# Side chains at the interface of a DnaJ minibinder

The starting design is a three-helix minibinder of 65 residues, modelled against the molecular chaperone DnaJ. The target sequence used here may represent just one domain of that protein.

Target sequence: MAYFSQEMKKAIAPKIKEICKKYDVKASLGVRHHSEVVLNIASGAIDFIANANEVMKNDPYAAADAREVKHNINVNQYHYEKHFSDKALDFLKEVLTVLNTGNYDKSDIQTDYFNVGFYVDVNIGKWDKPYVVTKK

Starting design: MSAEDRAELREFLETLRADGPYLSREVRRDILRKVRQKYEDGQPLAPFLSLIIYTIRRTARKARQ

In silico complex, binder last:
């Protein structure tokens, strides 16, 4: 059963703040349903949207399927390395490593039982509140 | 649900059926959990689903290489 608490958030919050300051990114850290850690990235010096679109446009496997992302991205923590590059990728690697502190996945195939330590959700902007680039 | 959301959801389900076996169980469950969350919240699905369709197809094409 997935479990993530306010105490666990407090434990990782200083490192998240440190990484955000390093990359000049504004983000908030939250807990959802005692089972999920959420990082909401609202603004910053990194143009995540432009970077992701450039990566997908030039993807030798799937450029033809690429569609322009305009305002927000829900980051796929299992495949994000294929969607971002450069500083955007470096930042996401650093925050995802910290967000996954003490996390695990022990799913049992025979019982169709899915067992994770906790869920991780990273949002660059939101559908109704676009990500803002603070430096041109 | 908008017409765009219904069309993209149909394409997503077809993509998941055809190419979903190339995804790990962790990824599939995470995708479905997030789709359900956005549907329950009343959020537009089409923009979110477009990136997921891209990711699934990319994964399958690379695995077939």
């Amino acid at each position: 059963m997935a479990y993530f608490s306010q105490e666990m958030k407090k434990a990782i919050a200083p490192k998240i703040k440190e990484i955000c300051k390093k990359y000049d990114v504004k983000a908030s850290l939250g807990v959802r349903h005692h089972s999920e850690v959420v990082l909401n990235i609202a603004s910053g010096a990194i143009d995540f949207i432009a970077n992701a679109n450039e990566v997908m446009k030039n993807d030798p496997y799937a450029a033809a399927d690429a569609r322009e992302v305009k305002h927000n991205i829900n980051v796929n923590q299992y495949h994000y390395e294929k969607h971002f590059s450069d500083k955007a990728l470096d930042f996401l690697k650093e925050v995802l490593t910290v967000l996954n502190t003490g996390n695990y996945d022990k799913s049992d195939i025979q019982t169709d039982y899915f067992n994770v330590g906790f869920y991780v959700d990273v949002n660059i902007g939101k559908w109704d509140k676009p990500y803002v680039v603070t430096k041109k | 649900m908008s017409a765009e959301d219904r069309a993209e959801l149909r394409e997503f389900l077809e993509t998941l059926r055809a190419d979903g076996p190339y995804l790990s169980r962790e990824v599939r469950r995470d995708i479905l959990r997030k789709v359900r969350q956005k549907y329950e919240d009343g959020q537009p699905l089409a923009p979110f689903l477009s990136l997921i369709i891209y990711t699934i197809r990319r994964t399958a094409r690379k695995a077939r290489q």

The binder sits on the target mainly through its second and third helices. Helix 2 runs past the target's Y78, N74 and Y119 and forms salt bridges with its E36 and D121. The loop that follows rests against target W127. Helix 3 covers a patch that includes target M56, D59, Y61, D65 and H83, while helix 1 offers E8 and E11 to target R67.

All structures and outcomes here are computed, with each effect judged by how a model rates the predicted interface and nothing measured at the bench. Each candidate is made from, and compared with, the best design so far, called the reference. The starting design is the first reference.

1. What does R33V do to helix 2? The binder's R33 forms a salt bridge with target E36 and lies against target Y119. With valine in its place, predicted affinity decreases, and the reference stays. V33 touches the target's F114 and Y119, but a short hydrocarbon side chain cannot pair with a carboxylate. The nonpolar contact probably fails to make up for the lost salt bridge.

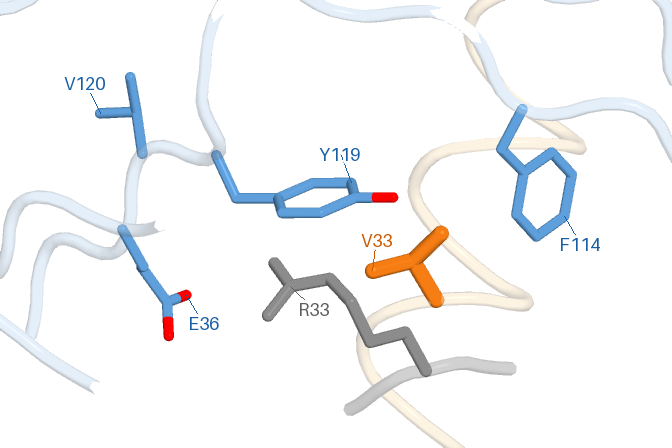
R33V is shown with the old side chain in gray, the new one in orange, and target residues E36, F114, Y119 and V120 in blue. The close-ups each come from a single predicted structure, whose polar contacts are dashed; the text goes by what most predictions agree on, which may be fewer bonds.

2. How does R33N fare? Here a small polar amide replaces the arginine that reaches target E36 and Y119. The candidate scores below the reference and is set aside. Its placement on the target is too uncertain for new contacts to be described. Asparagine can form hydrogen bonds but lacks arginine's length and charge, which suggests that polarity alone is not enough here.

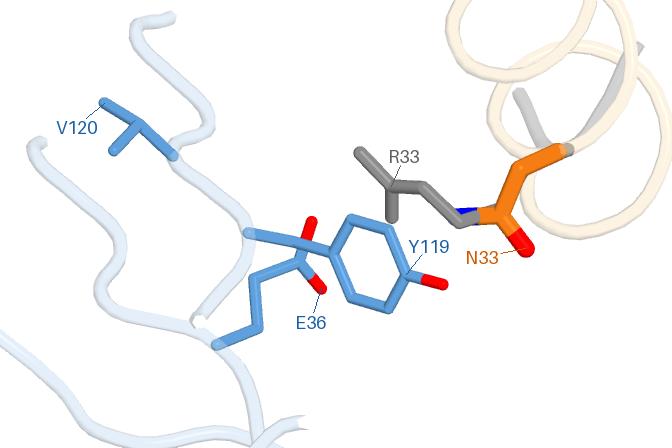
R33N is shown with target residues E36, Y119 and V120.

3. What follows from R58S in helix 3? The binder's R58 touches target D59, Y61, A62 and K82, pairing with the negative D59 while lying close to the positive K82. Predicted affinity increases, and this candidate becomes the reference. S58 keeps a link to D59 through a hydrogen bond, and binder R57 no longer sits near the like charge of target R67. Relief of repulsion is a likely reason: a salt bridge may be worth little if it also brings positive charges together.

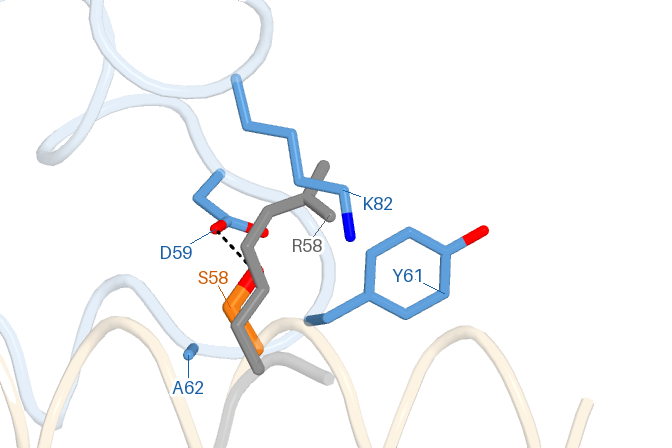
R58S appears beside target residues D59, Y61, A62 and K82.

4. What happens with R61Y, a turn farther along? The binder's R61 forms a salt bridge with target D65, leans on the target's Y61 and hydrogen-bonds to that residue's backbone. The mutation is predicted to weaken binding and is not kept. The new tyrosine meets target P60 and Y61 without the arginine's polar links, and among other shifts, binder Y54 loses touch with target A62 and D65. Ring contact seems a poor exchange for a positive group beside D65.

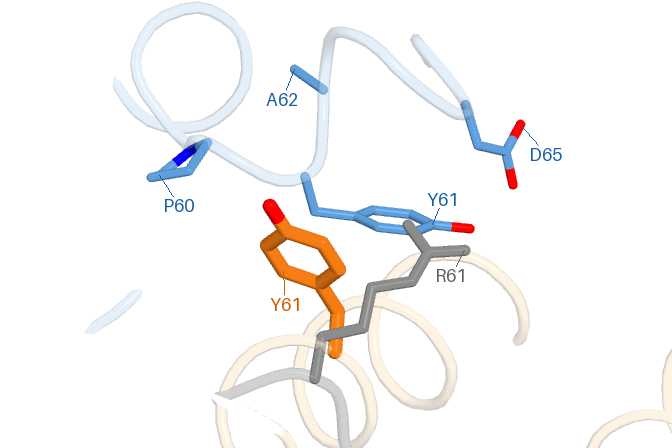
The binder's R61Y is drawn with the target's P60, Y61, A62 and D65.

5. How does the loop respond to P44F? The binder's P44 rests against target W127, between helices 2 and 3. This candidate scores far below the reference, so proline stays. No reliable bound arrangement emerges, which leaves the cause open. Proline restricts the backbone and offers a compact surface to a tryptophan ring, so a bulky phenylalanine may disturb both the loop's shape and its fit.

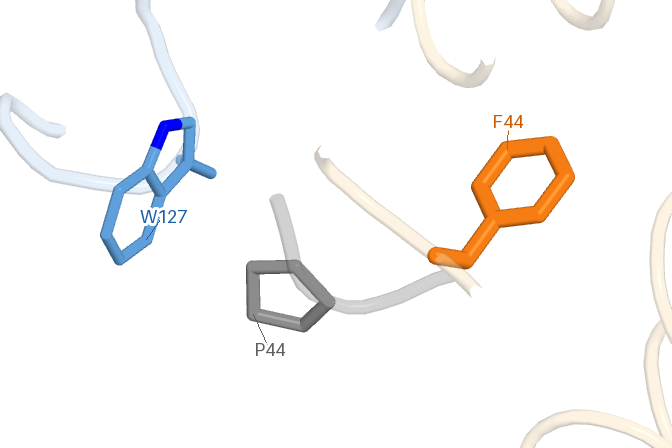
The P44F variant is laid onto the earlier design's pose, next to target W127.

6. What does a large ring do in R33W? The arginine being replaced on helix 2 pairs with target E36 and lies along target Y119. Predicted affinity decreases sharply, and the candidate is dropped. W33 still meets Y119, but the salt bridge is gone. Contacts gained elsewhere, from binder R29 to target D105 and from binder L51 to target H83, do not compensate. Lost charge probably contributes, though the contacts do not explain why the fall is so large.

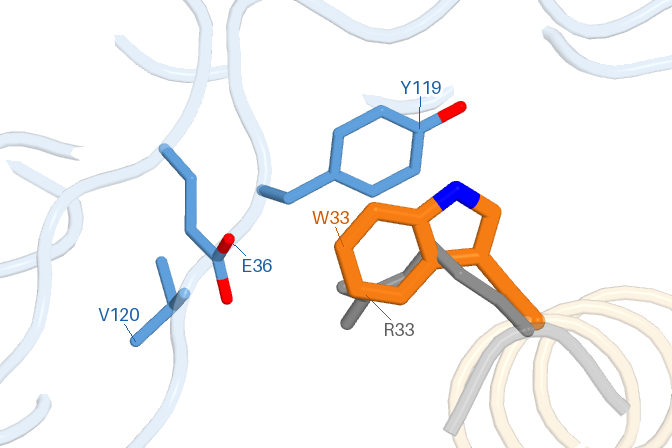
R33W is seen with target residues E36, Y119 and V120.

7. And what of R33F? A smaller aromatic group now takes over from the arginine beside target E36 and Y119. It scores below the reference, which keeps R33. F33 only grazes E36, and nearby, binder K34 loses its hold on target N74 while gaining a hydrogen bond to the backbone of target V120. Valine, asparagine, tryptophan and phenylalanine differ widely in shape, so their common lack of positive charge is the simplest explanation.

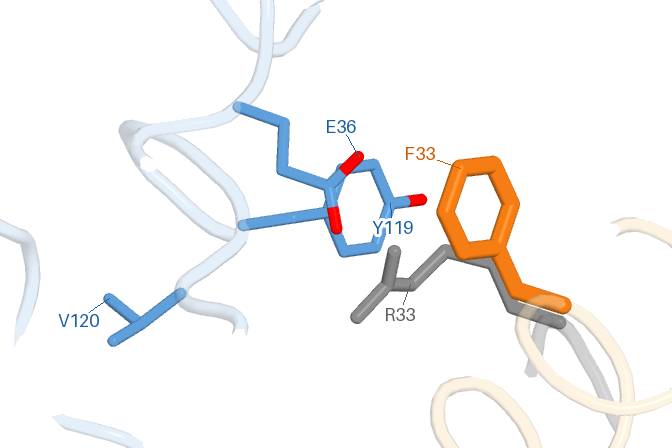
A close view shows R33F and target residues E36, Y119 and V120.

8. What is the effect of Q43L? The binder's Q43 lies in the loop after helix 2, against target W127. Leucine is predicted to weaken binding greatly and is not carried forward. L43 still touches W127, so that contact does not explain the result. Farther off, binder K34 fits less closely against target N74, and binder Y54 parts from target D65. A nonpolar residue in this loop may alter how the helices settle.

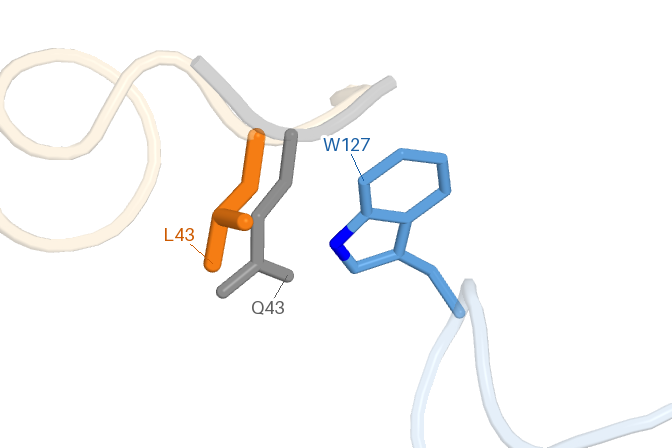
Q43L is shown beside target residue W127.

9. How does Q43E compare? The glutamine against target W127 becomes a side chain of nearly the same shape with a negative charge. This candidate scores above the reference and replaces it, so R58S/Q43E is carried forward. E43 lies against W127 as glutamine does, and no new contact accounts for the gain. A longer-range electrostatic effect or a change in the loop's preferred shape is possible.

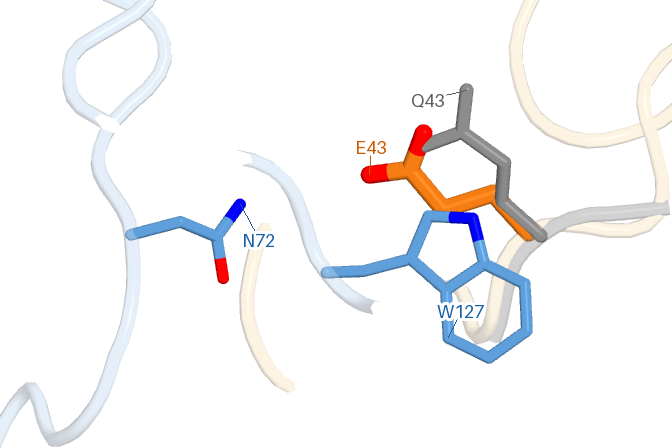
Q43E is drawn with target residues N72 and W127.

10. What does K34Y change in the middle of helix 2? The binder's K34 touches and hydrogen-bonds to target N74, donates a hydrogen bond to the backbone of target V75, and forms a salt bridge with target D121. Predicted affinity decreases steeply, and lysine is retained. The variant cannot be placed on the target with confidence. A flexible chain ending in an ammonium group probably suits this polar site in a way that a rigid, neutral ring cannot.

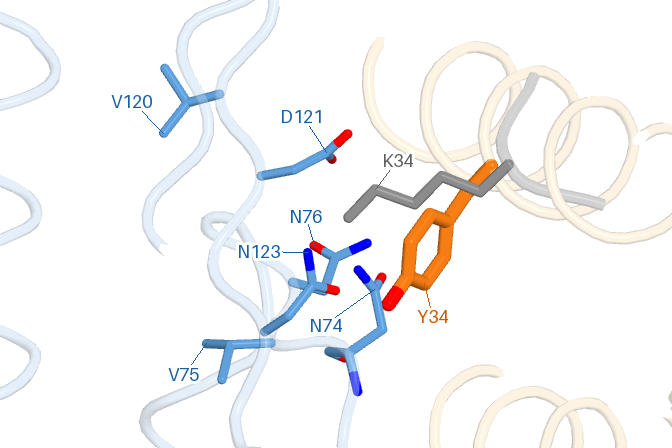
The K34Y variant is laid onto the earlier design's pose, among target residues including N74, V75 and D121.

11. What comes of I52N? The binder's I52, on helix 3, has no lasting contact with the target. The mutation is predicted to strengthen binding, making R58S/Q43E/I52N the reference. N52 itself only brushes target N76. Elsewhere, binder Y54 and S58 gain hydrogen bonds to target K82, the former to its backbone, while binder S50 loses its hydrogen bond to target R67. The benefit may come from a small reseating of helix 3, or from an amide suiting the polar surroundings.

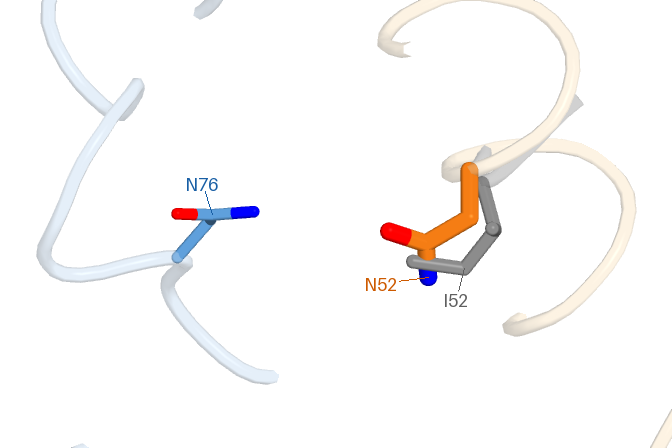
I52N appears next to target residue N76.

12. How does Y54V affect helix 3? The binder's Y54 nestles among target M56, D59, A62, D65, A66 and H83, with hydrogen bonds to D59 and the backbone of target K82. The candidate scores far below the reference and is discarded. V54 touches target M56, A62, D65 and R67, but the tyrosine's hydrogen bonds vanish, as does the one from binder S58 to D59. The site appears to need both the ring's bulk and its polar tip.

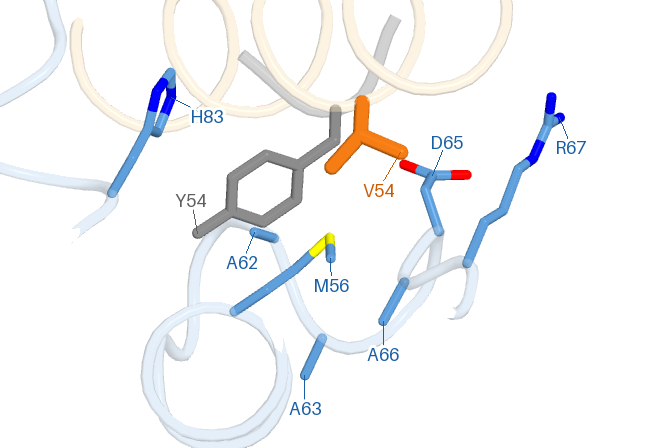
Y54V is shown among target residues including M56, A62, D65, R67 and H83.

13. What happens with R25Q, near the start of helix 2? In the reference, binder R25 makes only glancing contact with target S107. Predicted affinity decreases, so arginine stays. Q25 actually gains contacts, touching target I109 and F114 and hydrogen-bonding to target D112, but binder Y54 and S58 lose some of their hold on target K82. A closer fit at one edge may come at the expense of helix 3.

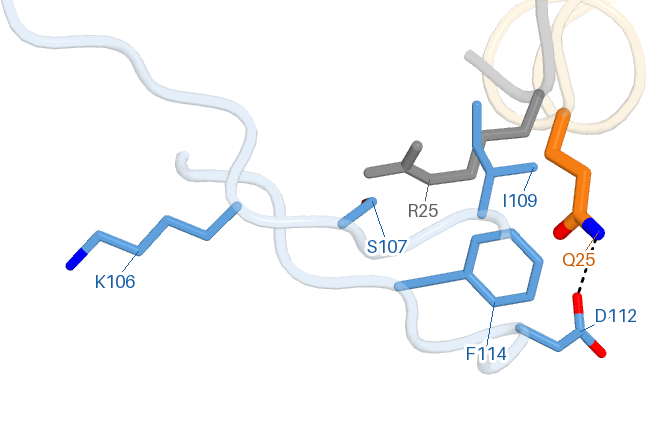
R25Q is drawn with target residues K106, S107, I109, D112 and F114.

14. Where does E26L rank? The binder's E26, on helix 2, lies against target Y78 and near the like charge of target D105. The candidate scores about level with the reference, which is retained. L26 touches both Y78 and D105. Any relief from repulsion may be offset by putting a nonpolar group beside a carboxylate, or the repulsion may simply be minor.

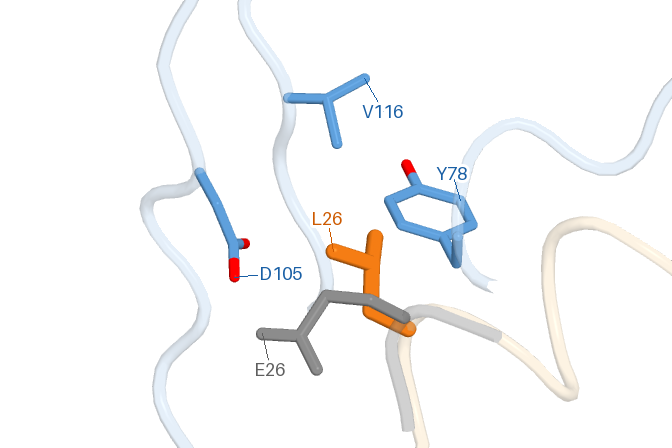
E26L is seen with target residues Y78, D105 and V116.

15. What does reversing a charge with E43K do? The binder's E43 sits in the loop against target W127. Lysine is predicted to weaken binding, and glutamate stays. K43 still meets W127, but binder K38 leaves target N74, and the hydrogen bonds from binder Y54 and S58 to target K82 disappear. Glutamine, leucine, glutamate and lysine all touch W127, so their differences probably lie in how charge and polarity affect the wider fit.

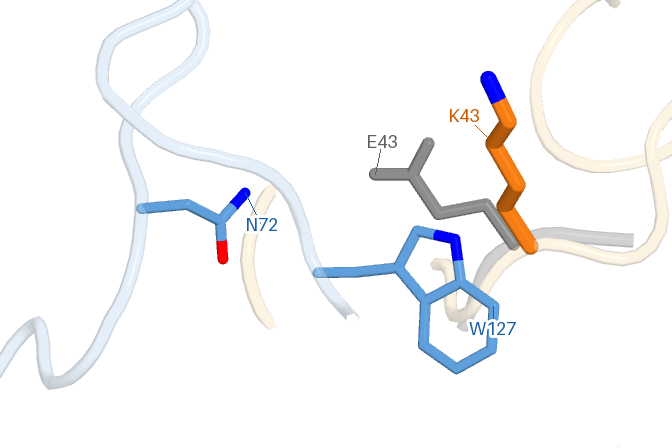
E43K appears with target residues N72 and W127.

16. What difference does D41E make at the end of helix 2? The binder's D41 forms a salt bridge with target R32, and the mutation lengthens it by a methylene group. Predicted affinity is essentially unchanged, and the reference stands. E41 keeps the bridge, while binder R25 gains links to target I109 and D112 with no evident benefit. The pairing with R32 seems to tolerate either length of acid.

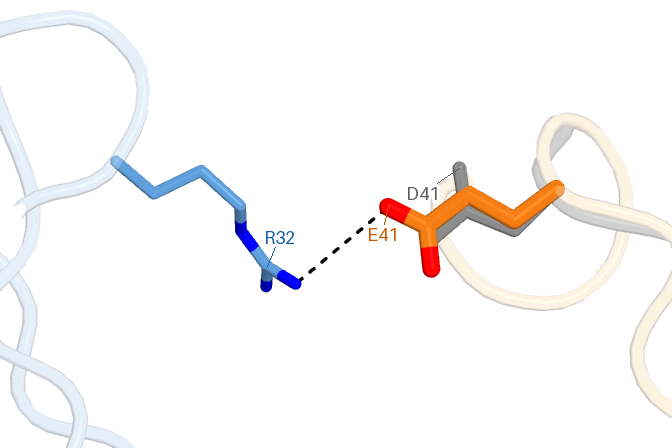
D41E is shown beside target residue R32.

17. How does removing a side chain with K62G play out? The binder's K62 lies near the end of helix 3, against target Y61. The candidate scores about the same as the reference and is not adopted. G62 hardly reaches Y61, suggesting that the lysine's contact contributes little. Glycine often destabilizes helices, but that may matter less so near the end of the chain.

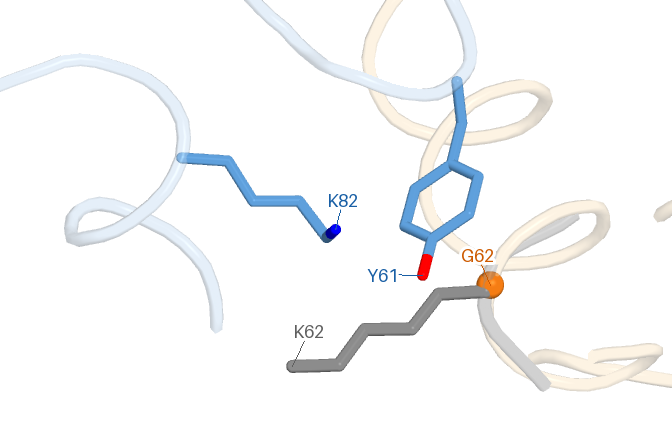
K62G is drawn with target residues Y61 and K82.

18. What about K62V? A short, branched side chain replaces the lysine resting on target Y61. Predicted affinity holds about steady, and the reference is unchanged. V62 maintains the contact with Y61. With lysine, glycine and valine performing alike, this position probably carries little of the interface.

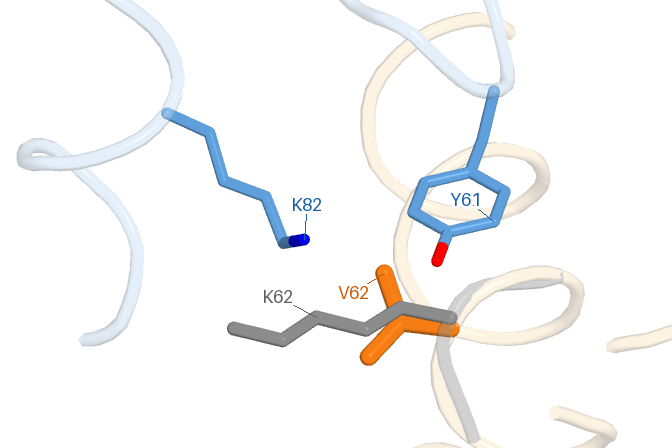
K62V is shown alongside target residues Y61 and K82.

The best design overall is candidate 11, which carries Q43E/I52N/R58S. It scores far above the starting design, and its interface is predicted with confidence.

Final design: MSAEDRAELREFLETLRADGPYLSREVRRDILRKVRQKYEDGEPLAPFLSLNIYTIRSTARKARQ

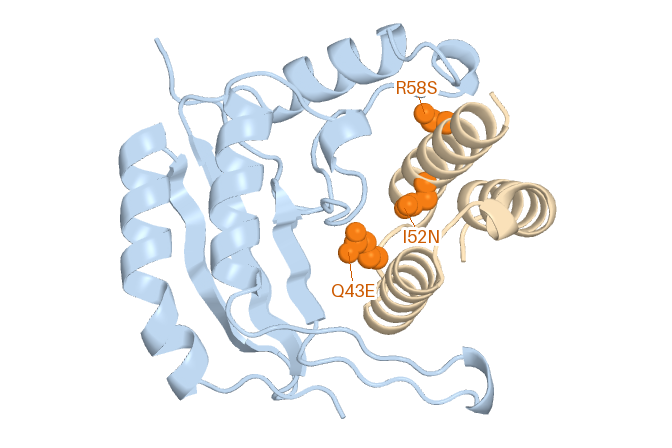
The whole final complex is shown with the target in pale blue, the binder in pale orange, and the side chains that differ from the start as orange spheres.

For this target, the predictions favor long, positive side chains in the middle of binder helix 2: R33 to reach target E36 and D121, and K34 to hydrogen-bond with target N74 and the V75 backbone. On helix 3, they favor Y54, with its ring near target M56 and H83 and a hydrogen bond to target D59, together with R61 to pair with target D65. In the binder loop against target W127, they favor a compact proline at 44 and glutamate at 43.

Small polar residues are preferred at binder position 58, where serine bridges the oppositely charged target D59 and K82, and at 52, near target N76. There is more freedom at binder positions 26, 41 and 62, though only acids are compared at 41.

The predictions argue against neutral replacements for binder R33, aromatic rings in place of K34, P44 or R61, and shrinking Y54 to valine. They also disfavor leucine or lysine at binder position 43, glutamine at 25, and arginine at 58, where its charge lies close to that of target K82.